# Minibinder variants against [Ribosomal protein bS18]-alanine N-acetyltransferase

The target is [Ribosomal protein bS18]-alanine N-acetyltransferase from Alphaproteobacteria.

Target sequence: MPHNLNDPSPDWLARLHARAFRGQRPWSADEFRNLLDSPHVFLSAHPHGFALGRVIADEAELLTLAVDPELRRQGTGRACLTGFCDTARARAATTAFLEVAADNAAAIALYKTAGFALTAIRRAYYKRQNAPDVDALVMTLSLAQPAQTLRPR

Starting binder sequence: MDKETARKFLEKGKYNLEEIIIYAGGPNEETEELAEQLEKAESEIEGLSEEEILRQIFEILKLELRAAKDMSLEFQEEIIGAVMEVKAILQAM

All structures and outcomes here are computed predictions that have not been tested experimentally.

## Binder helix 4 and target residues 56–58

Judged against the starting design, which is the initial baseline, I80V confers greatly diminished predicted binding. In helix 4 of the binder, I80 rests against target I56. Valine is shorter by one carbon, so it may cover this hydrophobic residue less well, but the variant yields no reliable bound structure in which to check this.

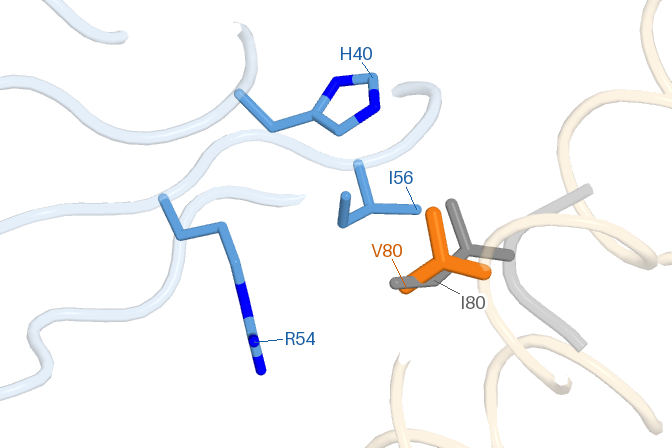
I80V near target H40, R54 and I56, with the old side chain in gray, the new one in orange and target residues in blue. In every panel, a dashed line is a polar contact in that particular model; some don't hold up in repeat predictions, and the text doesn't count them.

With M84R, predicted binding goes down sharply. Binder M84, a turn further along helix 4, only grazes target I56 and A57. A long, charged arginine may be hard to accommodate beside these nonpolar residues, although this complex is also too uncertain to show its contacts.

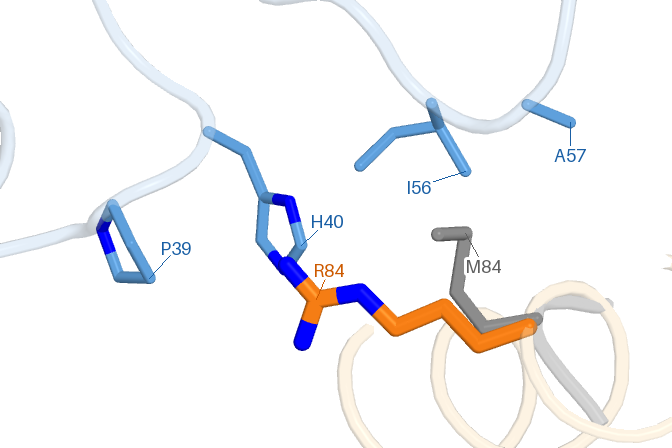
M84R, overlaid on the earlier design's pose, near target P39, H40, I56 and A57.

The K87Y variant is predicted to bind far better than the baseline. Binder K87 lies against target A57, whereas Y87 covers both A57 and D58. A broad, rigid ring probably fits this target loop better than a flexible lysine chain does. K87Y enters the baseline.

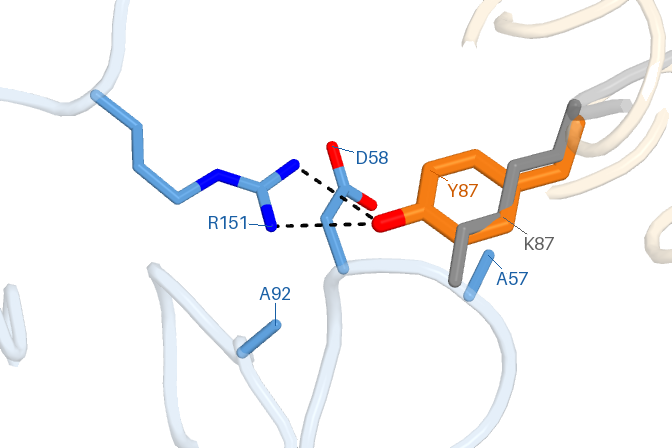
K87Y with target A57, D58, A92 and R151.

Relative to this new baseline, Y87E confers much weaker predicted binding. The ring's packing on target A57 and D58 gives way to marginal contact with H40 and A57, and the binder shifts. Binder M84 leaves target I56 and A57 for H40, while binder L73 and I80 pick up target E31 and R54, respectively. Losing the ring and placing a negative charge near target D58 could both contribute.

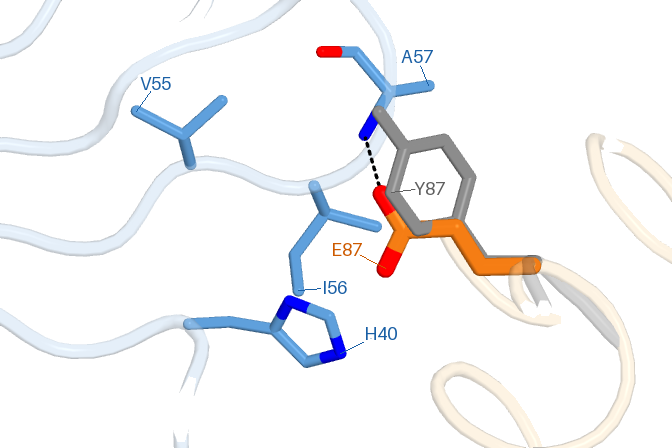
Y87E, with the old binder overlaid on the new pose, near target H40, V55, I56 and A57.

## Binder helices 3 and 4 and the target strands

With D70E+Q76F+I80V, predicted binding goes up. In the binder loop after helix 3, E70 keeps the hydrogen bond that D70 makes to target Y125, though not its packing. In helix 4, Q76 only brushes target R54, while F76 lies against both R54 and I56. V80 retains the contacts of I80 with target H40 and I56, and binder V83 loosens from I56.

I80V is thus tolerated here despite its poor result alone in the starting design, perhaps because Y87 and F76 now support the helix on either side. The gain cannot be assigned to any one mutation, and all three are carried forward.

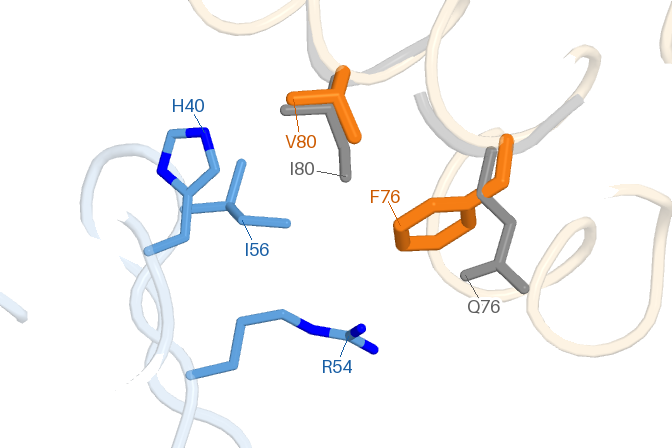
I80V and Q76F with target H40, R54 and I56.

The L65W+K69R+M84L variant is predicted to bind far worse than the baseline. In binder helix 3, W65 extends the contact of L65 with target I56 to E59 and F97. R69 keeps the salt bridges of K69 to target E61 and E99 and packs against F97 and E99, but brings its positive charge close to target R122. L84, like M84, contacts target I56 and A57.

Elsewhere, binder F76 loses target I56, and binder E70 packs on target Y125 while approaching the like-charged E99. Crowding and charge repulsion may outweigh the added contact, but the individual effects are not separated.

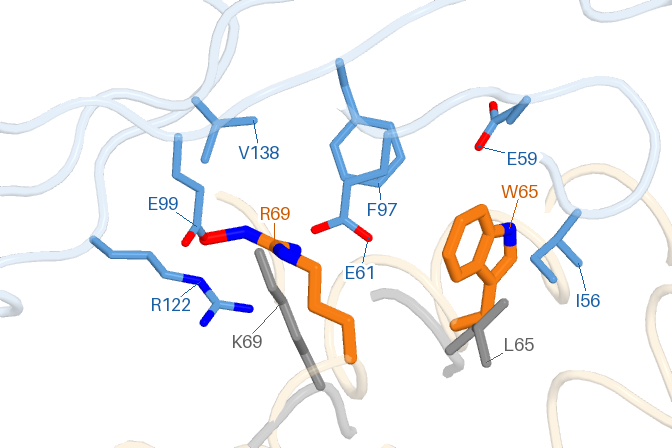
K69R and L65W with target I56, E59, E61, F97, E99, R122 and V138.

F76L confers greatly diminished predicted binding. Binder F76 spans target R54 and I56, whereas L76 makes no lasting contact with the target. Hydrophobicity alone therefore appears insufficient. The ring probably supplies the reach and flat surface needed to lie across these strand residues.

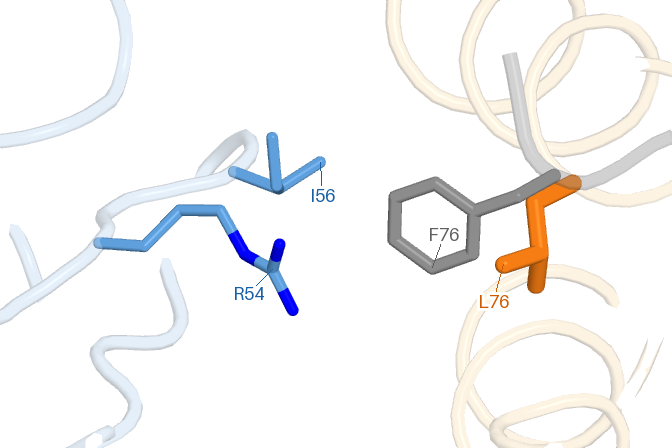
F76L with target R54 and I56.

## Binder helix 1

With N16F, predicted binding goes up. Neither asparagine nor phenylalanine at this helix 1 position has a steady contact with the target. Elsewhere, binder E30 no longer sits close to the like-charged target E99. An indirect effect on the packing of the binder's helices is possible, but the contacts do not establish a cause. N16F joins the baseline.

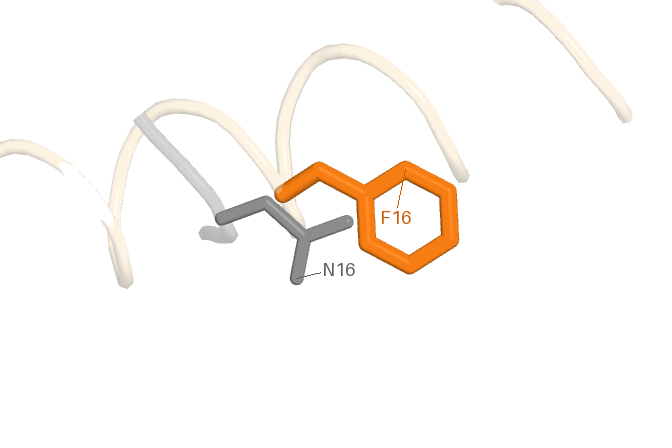
N16F, with no target residue close enough to be drawn.

## The middle of binder helix 4

The F76Q+G81D+M84D variant is predicted to bind far worse than the baseline. Binder Q76 only skims target R54, giving up the ring's packing on R54 and I56. Position 81 stays clear of the target as either glycine or aspartate. D84 trades the packing of M84 on target I56 and A57 for a hydrogen bond to H40.

Other contacts rearrange: binder E70 loses its hydrogen bond to target Y125, and binder R66 nears the like-charged target R122, while binder K62 gains a salt bridge to target E59. Reduced hydrophobic cover of target I56 is a plausible cause, although no mutation is isolated here.

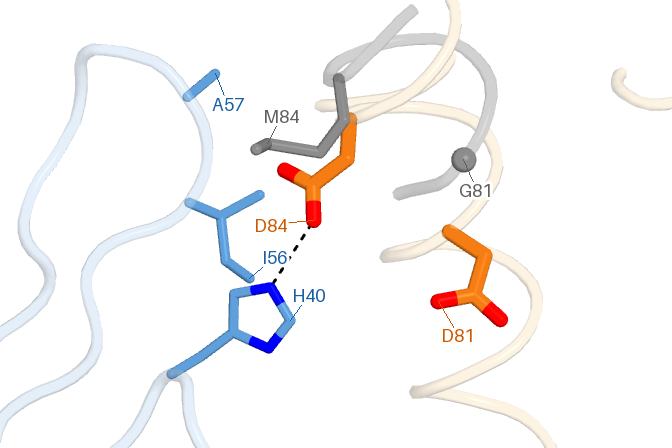
M84D and G81D with target H40, I56 and A57.

M84T confers essentially no change in predicted binding. Binder M84 lies against target I56 and A57, while the shorter threonine only just reaches I56. Full packing at position 84 thus seems dispensable in this baseline, at least when the replacement is small and uncharged. M84 is retained.

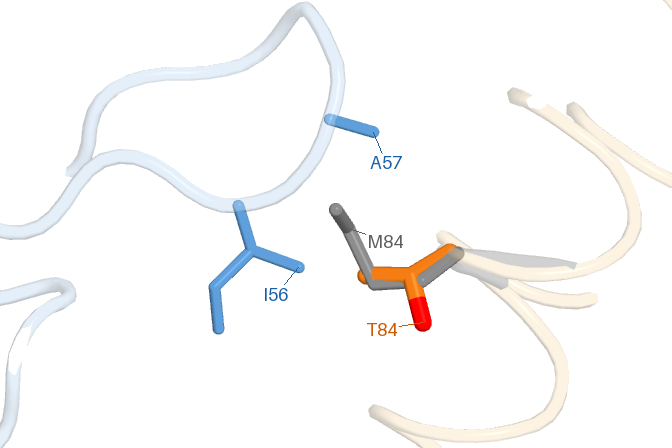
M84T with target I56 and A57.

## Binder helix 2 and target R123

With E29R, predicted binding stays about level. In the baseline, binder E29 has only glancing contact with target R123, and R29 has no persistent target contact. That the charge can be reversed suggests that attraction to R123 contributes little.

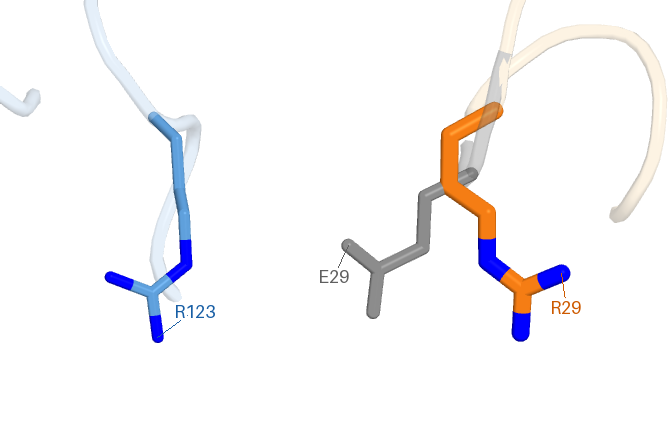
E29R with target R123.

The E29P variant is predicted to bind about as well as the baseline. Proline also gives up the faint contact with target R123. It removes the charge and constrains the backbone, so this helix 2 position appears permissive in both respects. Neither mutation at position 29 is adopted.

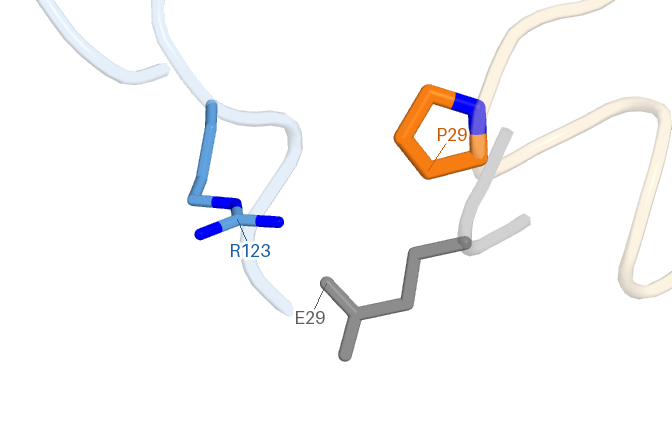
E29P with target R123.

## Charged and aromatic contacts of binder helices 3 and 4

R66E+K69R+Y87H confers greatly diminished predicted binding. Binder R66 forms a salt bridge with target E59, packs against F97 and hydrogen-bonds to the backbone of R122. E66 exchanges all this for a salt bridge with target R122. R69 preserves the salt bridges of K69 to target E61 and E99 and adds packing on E99, but approaches the positive R54. The smaller ring of H87 keeps the contact of Y87 with target A57 and loses D58. Any of these changes could contribute to the decline.

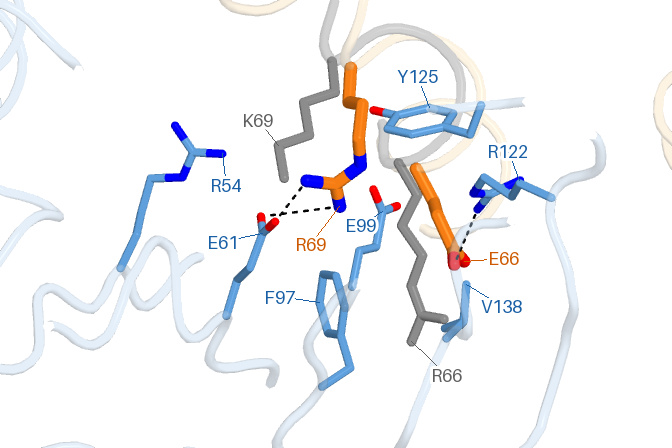
K69R and R66E with target R54, E61, F97, E99, R122, Y125 and V138.

With Y87F, predicted binding goes down. Binder F87 packs against target A57 and D58 just as Y87 does, so the contacts do not explain the difference. The side chains differ only by the tyrosine hydroxyl, which may suit the partly polar surroundings of this loop.

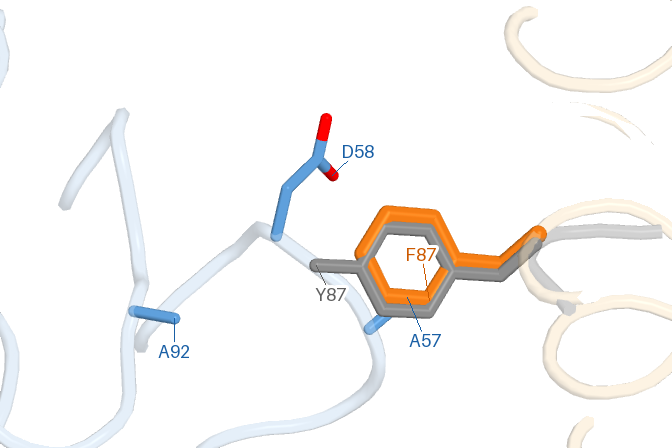
Y87F with target A57, D58 and A92.

The F76K variant is predicted to bind far worse than the baseline. Binder K76 makes no sustained target contact in place of the ring's packing on R54 and I56, and closer contact between binder V83 and target I56 does not compensate. Repulsion from target R54 may add to the loss, but neutral leucine also fares badly, so the missing ring is the simpler explanation.

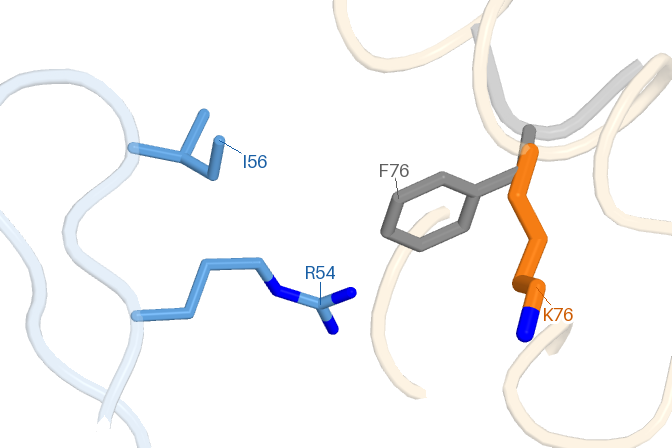
F76K with target R54 and I56.

V83I confers no appreciable change in predicted binding. In helix 4, V83 is at the margin of target I56 and A57, and the larger I83 packs against I56. Binder F76 and M84 both lose contact with I56, however, which suggests that packing is redistributed without a net gain. V83 stays in the baseline.

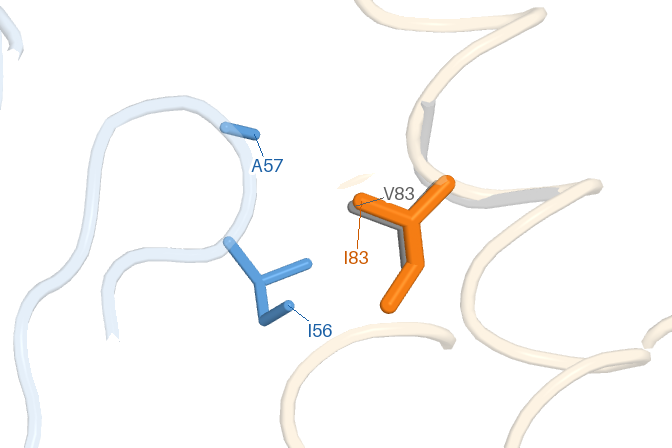
V83I with target I56 and A57.

With R66V, predicted binding goes down. Binder V66 still rests against target F97, but cannot form the arginine's salt bridge to target E59 or its hydrogen bond to the R122 backbone. The acidic binder E59 also moves from near target D58 to near target E59, exchanging one like-charge neighbor for another. The result suggests that the polar tip of R66 matters in addition to its packing.

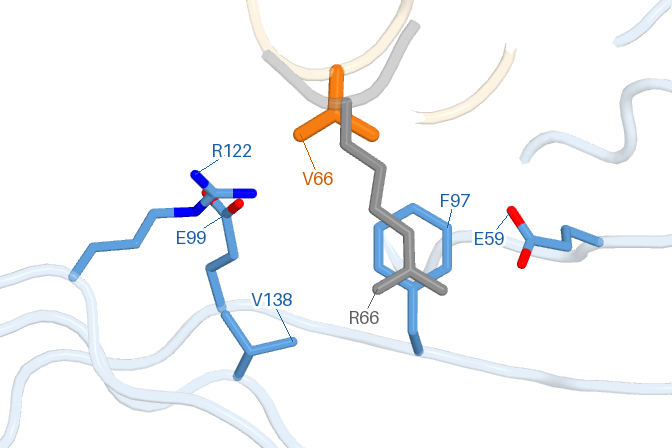
R66V with target E59, F97, E99, R122 and V138.

## Overall best design

The best design carries N16F+D70E+Q76F+I80V+K87Y. It is predicted to bind far better than the starting design, and its interface is modelled with confidence.

Final binder sequence: MDKETARKFLEKGKYFLEEIIIYAGGPNEETEELAEQLEKAESEIEGLSEEEILRQIFEILKLELRAAKEMSLEFFEEIVGAVMEVYAILQAM

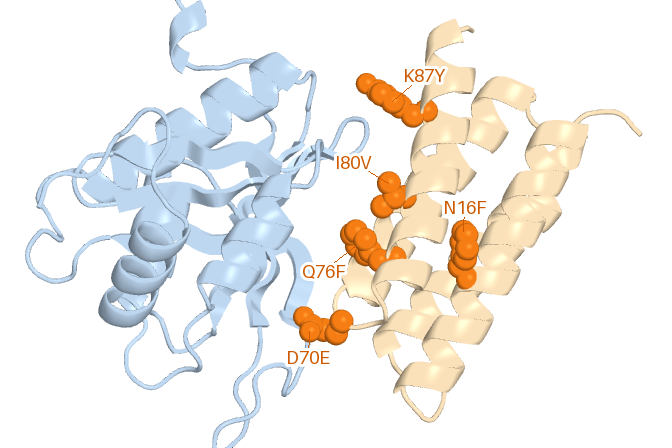
The whole final complex, with the target in pale blue, the binder in pale orange and side chains that differ from the start as orange spheres.

## What the target wants from a binder

The predictions favor hydrophobic cover of target I56, supplied by binder L65, F76, V80 and M84, with aromatic residues toward both ends of the helix 4 contact surface. At binder position 76, phenylalanine spans target R54 and I56, and neither leucine nor lysine replaces it. At position 87, tyrosine covers target A57 and D58 alongside binder F58. It is preferred to phenylalanine and strongly preferred to lysine or glutamate.

Along helix 3, the models favor positive side chains facing the target's acidic residues: binder K62 with target D58, R66 with E59, and K69 with E61 and E99. Only R66 is tested alone, and its combination of length, charge and hydrogen bonding appears useful. At the edge, binder E30 pairs with target R122, and binder E70 hydrogen-bonds to target Y125. Binder F16 is also favored, without any direct contact.

Binder position 29 tolerates very different side chains, position 83 accepts isoleucine, and position 84 accepts threonine. The predictions argue against removing either aromatic ring from helix 4, placing a charge at position 84, or shortening I80 without other changes. Bulkier residues at positions 65 and 69 occur only in combinations that fare poorly, so they warrant caution, and added contact alone does not ensure better predicted binding.